The target is an SH3b domain-containing protein from Streptomyces: MITAAAAATLATSTLFVGPVPATAAGCGYEATTTVHLRSGPGSGYVSLGLLREGDRLGTPKAKRGGWWKTFTMDRTASGIKAGKTGWVKKPYLRKSVCMQLD

The starting binder is a nanobody (VHH): EVQLVESGGGLVQPGGSLRLSCAASGFTFSEYNMSWVRQAPGKGLEWIGIIYFNGIKYYNPSLKSLVTISRDNSKNTLYLQMNSLRAEDTATYYCAAFKFQTSGGVKTTTSYWGQGTTVTVSS

The site on the target combines strand residues, including D55, R56, K61 and F71, with loop residues such as G26, T59, M73, D74 and C98. Numbering runs sequentially along each chain, without an antibody scheme. All structures and outcomes here are computed, with effects on binding inferred from predicted complexes and none measured.

Each step makes one substitution in the reference, the best binder so far.

## Step 1: Q101→S

The starting design has no reliable pose, so the contacts of Q101 in CDR3 are unknown. What does a shorter serine do?

The modelled interface improves, and this variant becomes the reference. S101 only grazes target D74, so the benefit may come from removing a longer side chain that is hard to accommodate.

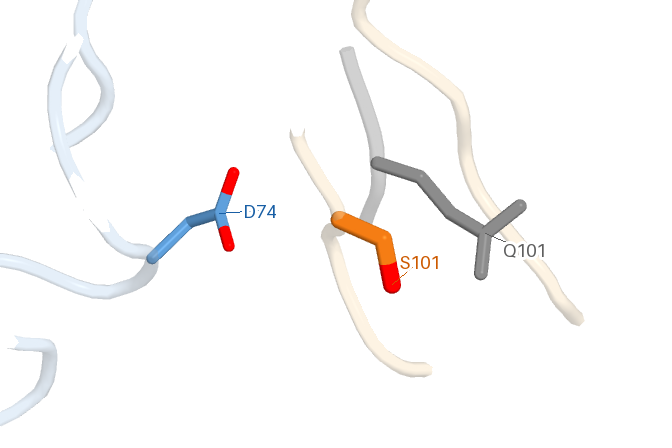
Q101→S near target D74, with the old side chain gray, the new one orange and target residues blue. Here and below, any dashes link polar atoms that lie close in one sampled model; the description keeps to bonds found in a majority of the models.

## Step 2: T108→L

T108 in CDR3 lightly brushes target R56. How does the larger, nonpolar leucine fare?

The modelled interface deteriorates sharply, and T108 stays. The variant cannot be placed with confidence. So faint a contact does not explain the loss, though threonine may help shape the loop.

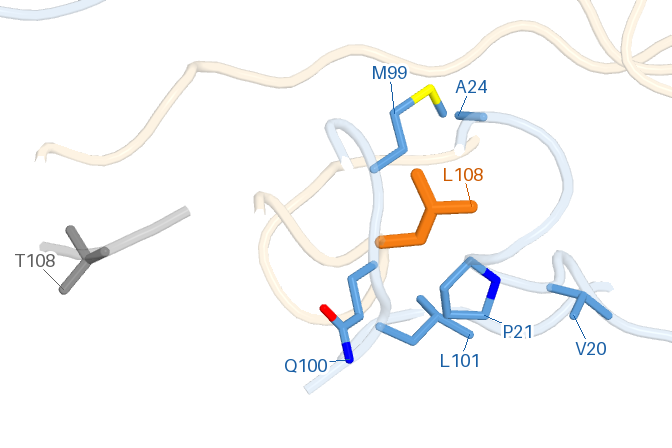
T108→L laid onto the reference pose, with target V20, P21, A24, M99, Q100 and L101.

## Step 3: Y52→T

Y52 in CDR2 hydrogen-bonds to the backbone of target C27 and T59 and lies against G58, T59, F71 and M73. What follows from changing it to threonine?

A large deterioration of the modelled interface follows, so Y52 is kept. No convincing pose remains. Threonine has a hydroxyl too, but probably cannot fill the space of the ring.

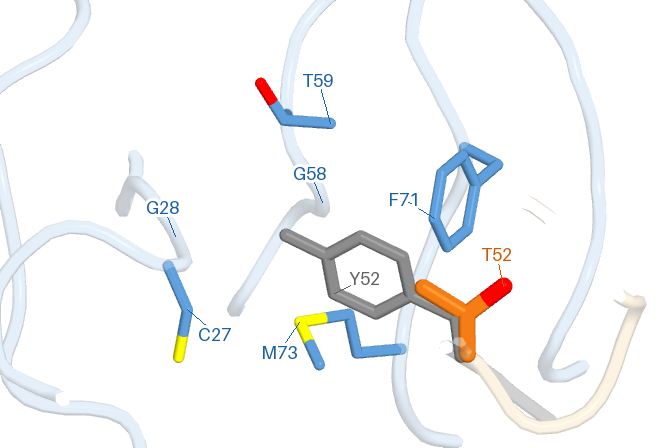
Y52→T laid onto the reference pose, with target C27, G58, T59, F71 and M73.

## Step 4: I56→W

I56 in CDR2 rests against target K61 and F71. What happens with tryptophan here?

The modelled interface improves, and W56 joins S101 in the reference. It keeps both partners and adds target K69, T70 and T85, suggesting that a broad ring suits this strand surface. The pose also shifts: binder Y58 gains hydrogen bonds to the target backbone, while binder K107 loses its salt bridge to target D55.

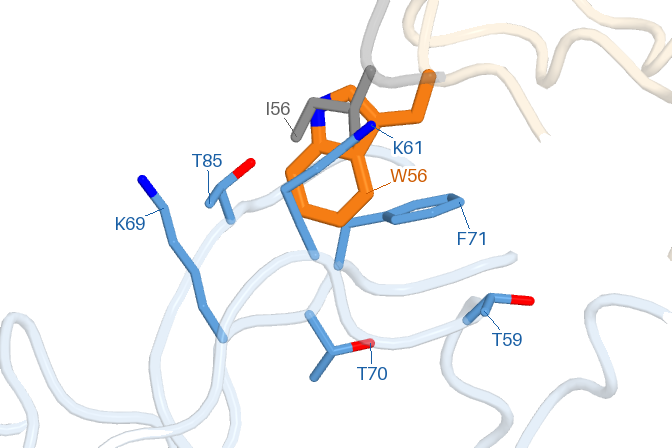
I56→W with target K61, K69, T70, F71 and T85.

## Step 5: T109→V

T109 in CDR3 skims target T12, S13 and R56. Does valine, with a methyl in place of the hydroxyl, make a difference?

The modelled interface is about as good as before, and the reference stands. In a shifted pose, V109 skims target V17 and R56. Neither side chain seems to contribute much.

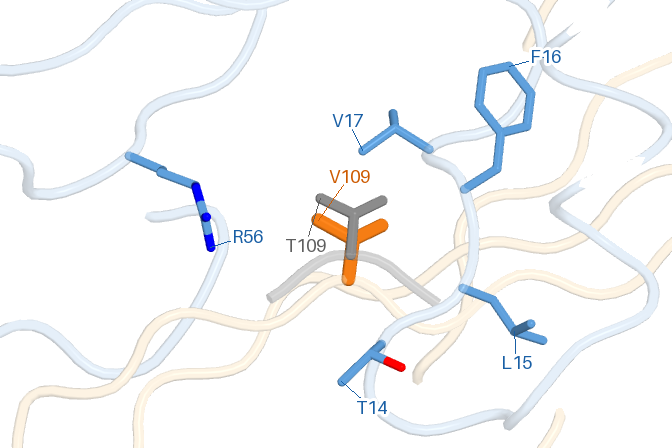
T109→V with target T14, L15, F16, V17 and R56.

## Step 6: A96→Y

A96, at the base of CDR3, has no consistent target contact. What comes of a much larger tyrosine?

This substitution improves the modelled interface and is carried forward. Y96 only just reaches target C98 and M99, but the pose moves and binder F98 settles against target M73 and C98, while binder Y58 loses its backbone hydrogen bonds. The benefit may therefore be indirect.

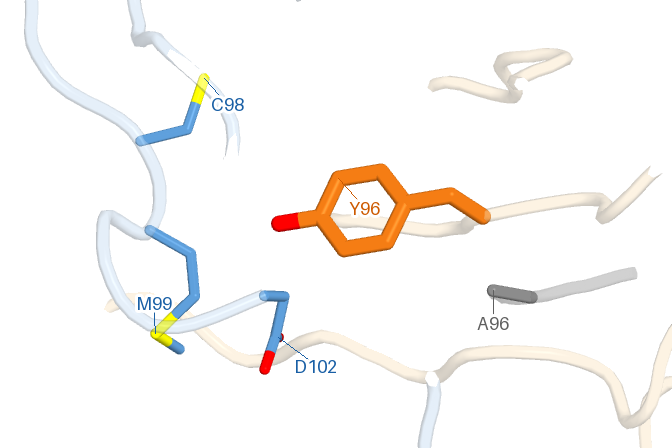
A96→Y with target C98, M99 and D102.

## Step 7: N54→W

N54 in CDR2 lies against target F71. What is the effect of tryptophan here?

The modelled interface deteriorates greatly, and N54 remains. W54 contacts target F71, M73, A82 and G83, but the pose shifts, and binder I50 and Y52 lose interactions with target G26. The bulky ring probably gains its contacts by displacing the rest of CDR2.

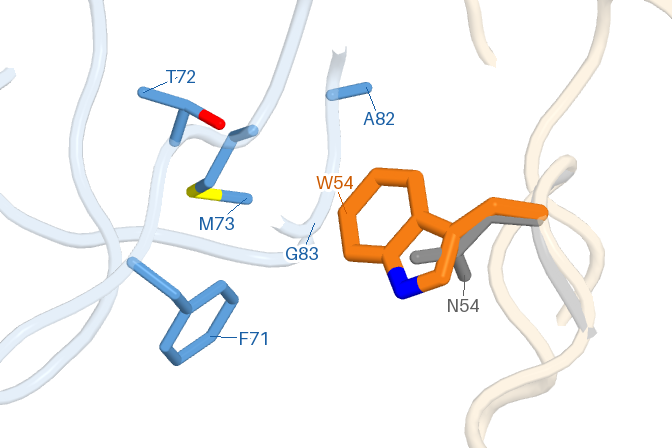
N54→W with the reference binder laid onto the new pose, near target F71, M73, A82 and G83.

## Step 8: S35→A

S35 in CDR1 makes no lasting contact with the target. Does removing its hydroxyl matter?

It does: the modelled interface deteriorates, and serine is retained. A35 has no steady partner either, yet the pose changes and binder F98 leaves target M73 and C98. Serine may support the binding loops from within the nanobody.

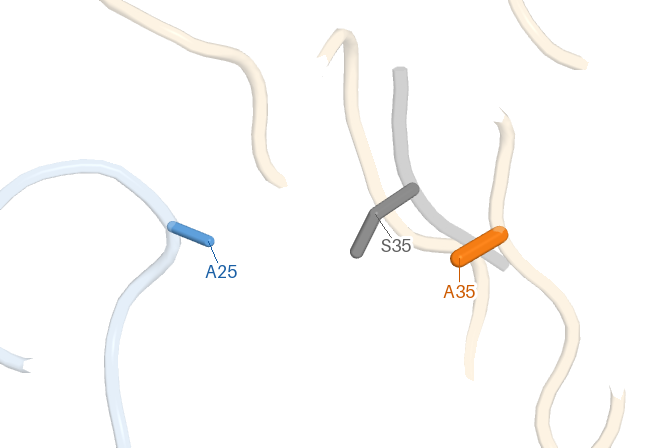
S35→A with target A25.

## Step 9: Y52→F

Binder Y52 now hydrogen-bonds to target T59 and the G26 backbone, and presses against T59, F71 and M73. How does phenylalanine, lacking the hydroxyl, compare?

The modelled interface holds roughly level, so the reference keeps tyrosine. In an adjusted pose, F52 meets target C27, T59, F71 and M73 without those hydrogen bonds. The ring appears to matter more than the hydroxyl.

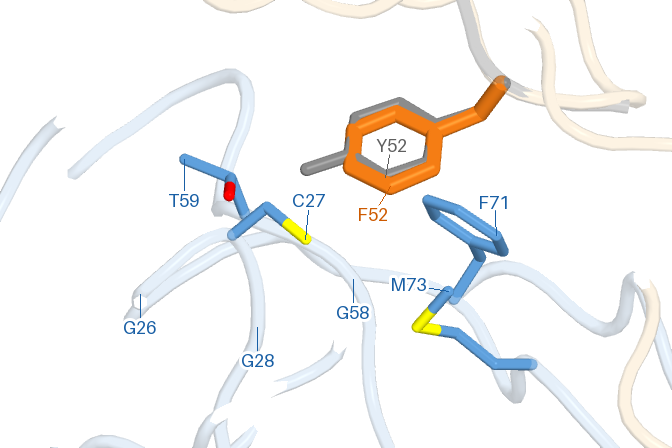
Y52→F with target G26, C27, T59, F71 and M73.

## Step 10: Y58→H

Y58 in CDR2 leans on target T59. What does the smaller ring of histidine do?

Little changes in the quality of the modelled interface, and Y58 stays. H58 keeps the contact and adds a hydrogen bond to the backbone of target T59. Such a bond may only replace one with water.

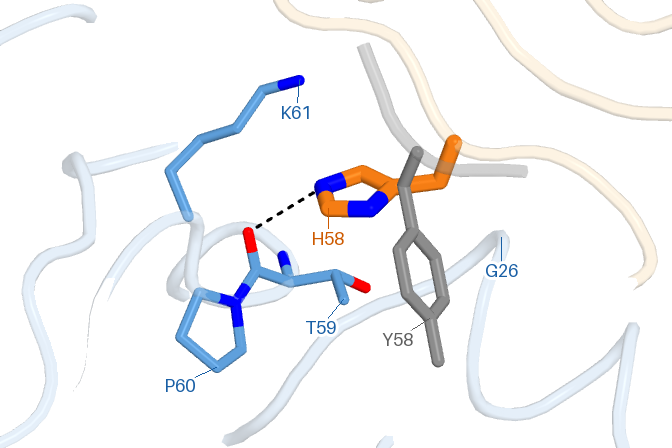
Y58→H with target G26, T59, P60 and K61.

## Step 11: K107→F

In the current reference, K107 in CDR3 lies against target G54 and forms a salt bridge with D55. What if it becomes phenylalanine?

The modelled interface deteriorates severely, so lysine is kept. The pose shifts, and F107 makes only glancing contact with target G54 and D55. Losing the charge pair is the likely cause, since a nonpolar ring is a poor partner for aspartate.

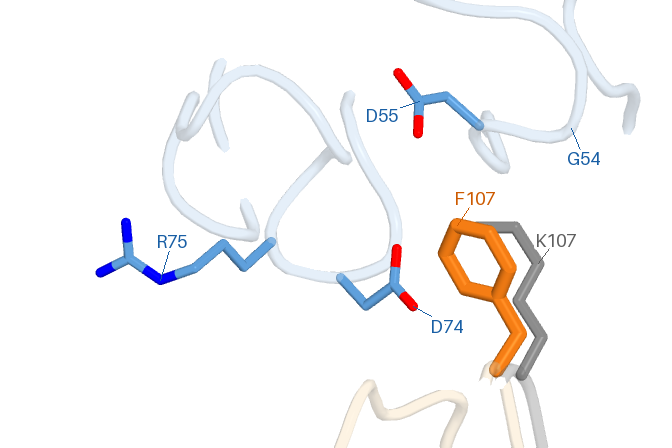
K107→F with target G54, D55, D74 and R75.

## Step 12: T102→I

T102 in CDR3 hydrogen-bonds to target D74 through both backbone and side chain. How does isoleucine, also branched, perform?

With isoleucine the modelled interface deteriorates, and T102 remains. In a shifted pose, I102 merely brushes target D74 and R75. The hydroxyl probably holds this part of the loop against the carboxylate.

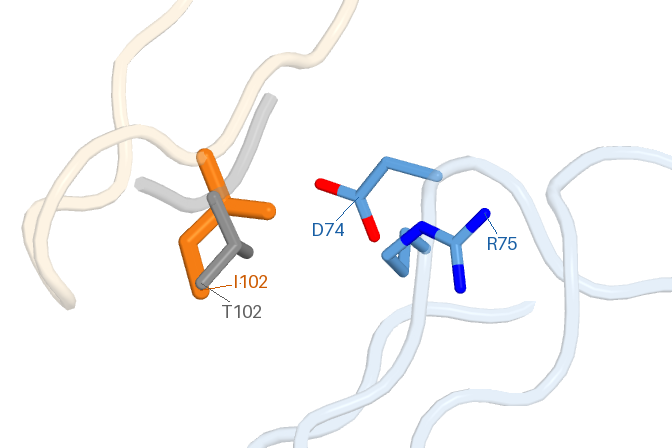
T102→I with target D74 and R75.

## Step 13: Y96→E

Binder Y96 is in faint contact with target C98 and M99. What does glutamate bring?

It brings a deterioration of the modelled interface, and tyrosine stays. E96 finds no regular partner, the pose moves, and binder F98 loses target M73. This fits the idea that Y96 helps position F98, although the new charge could also be responsible.

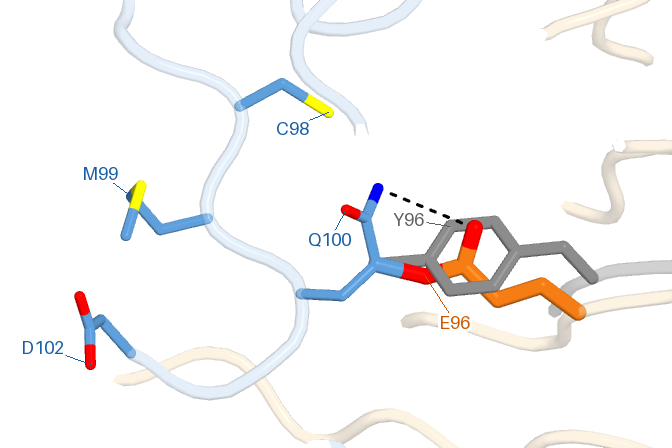
Y96→E with target C98, M99, Q100 and D102.

## Step 14: N54→V

Binder N54 still rests on target F71. What happens with valine?

The modelled interface is neither clearly better nor worse, leaving the reference as it is. V54 contacts target F71 and G83 without moving the pose. Set beside tryptophan, this suggests that size matters more here than polarity.

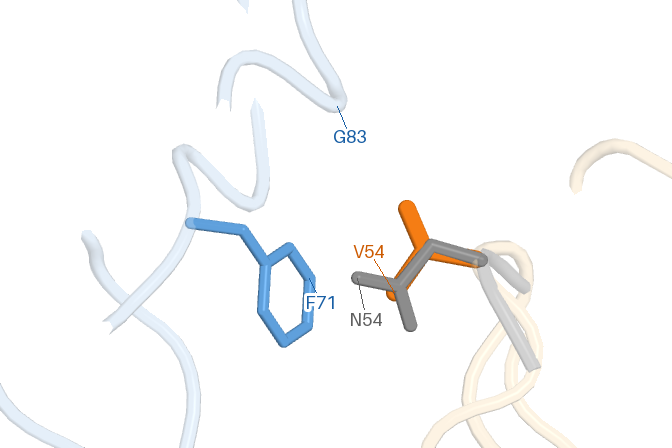
N54→V with target F71 and G83.

## Step 15: S111→V

S111 in CDR3 grazes target M99. What does a nonpolar valine do beside that methionine?

The modelled interface comes out about even, and S111 is retained. V111 sits more firmly against target M99, but the pose shifts and binder F98 loses target C98. The gains and losses may cancel.

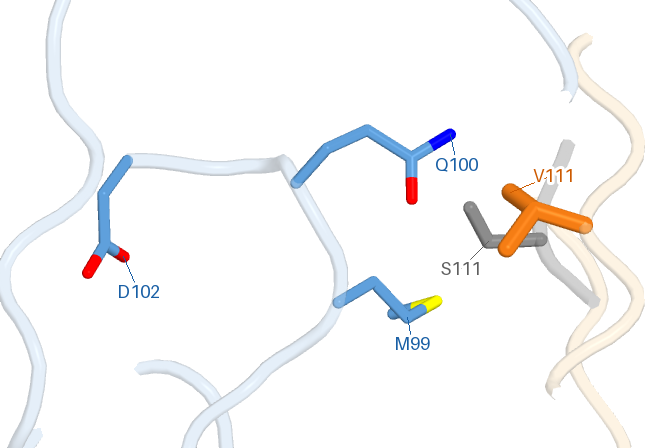
S111→V with target M99, Q100 and D102.

## Step 16: Y52→R

Binder Y52 lies among target T59, F71 and M73, with hydrogen bonds to G26 and T59. How does a long, charged arginine fare?

The modelled interface deteriorates drastically, and Y52 stays. No dependable pose emerges. Since phenylalanine is tolerated while threonine and arginine are not, this largely nonpolar patch seems to call for an aromatic ring.

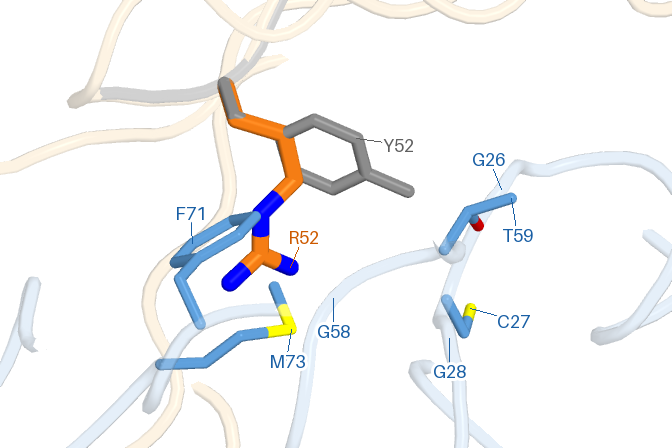
Y52→R laid onto the reference pose, with target G26, C27, T59, F71 and M73.

## What the target wants

The best design carries Q101→S, I56→W and A96→Y: EVQLVESGGGLVQPGGSLRLSCAASGFTFSEYNMSWVRQAPGKGLEWIGIIYFNGWKYYNPSLKSLVTISRDNSKNTLYLQMNSLRAEDTATYYCYAFKFSTSGGVKTTTSYWGQGTTVTVSS

Its modelled interface is far better than that of the start, though predicted with only moderate confidence.

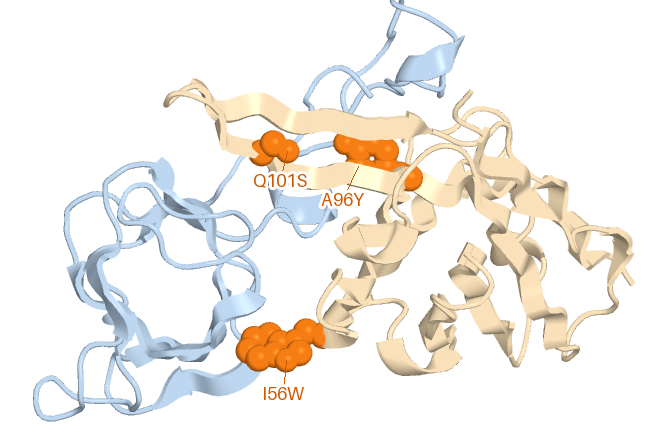
The whole final complex, with the target pale blue, the binder pale orange and the side chains that differ from the start as orange spheres.

The predictions favor an aromatic CDR2 gathered around target F71 and M73. That means tyrosine or phenylalanine at binder position 52, tryptophan at 56 reaching along the strands, and a compact asparagine or valine at 54. Binder F53, F98 and F100 also meet target M73, with F98 and F100 extending to target C98, although no substitution tests them.

In CDR3, the predictions favor polar partners for the target's aspartates: threonine at binder position 102 for D74, and lysine at 107 for D55. They also prefer binder S35, Y96, S101 and T108 to the alternatives tried, despite little or no direct contact. Positions 58, 109 and 111 tolerate the modest changes made there.

The models disfavor a small or charged residue in place of the ring at 52, great bulk at 54, nonpolar replacements at 102, 107 and 108, alanine at 35 and glutamate at 96. Extra contacts at one position are no guarantee of better predicted binding, so each substitution is best judged by what happens across the whole interface.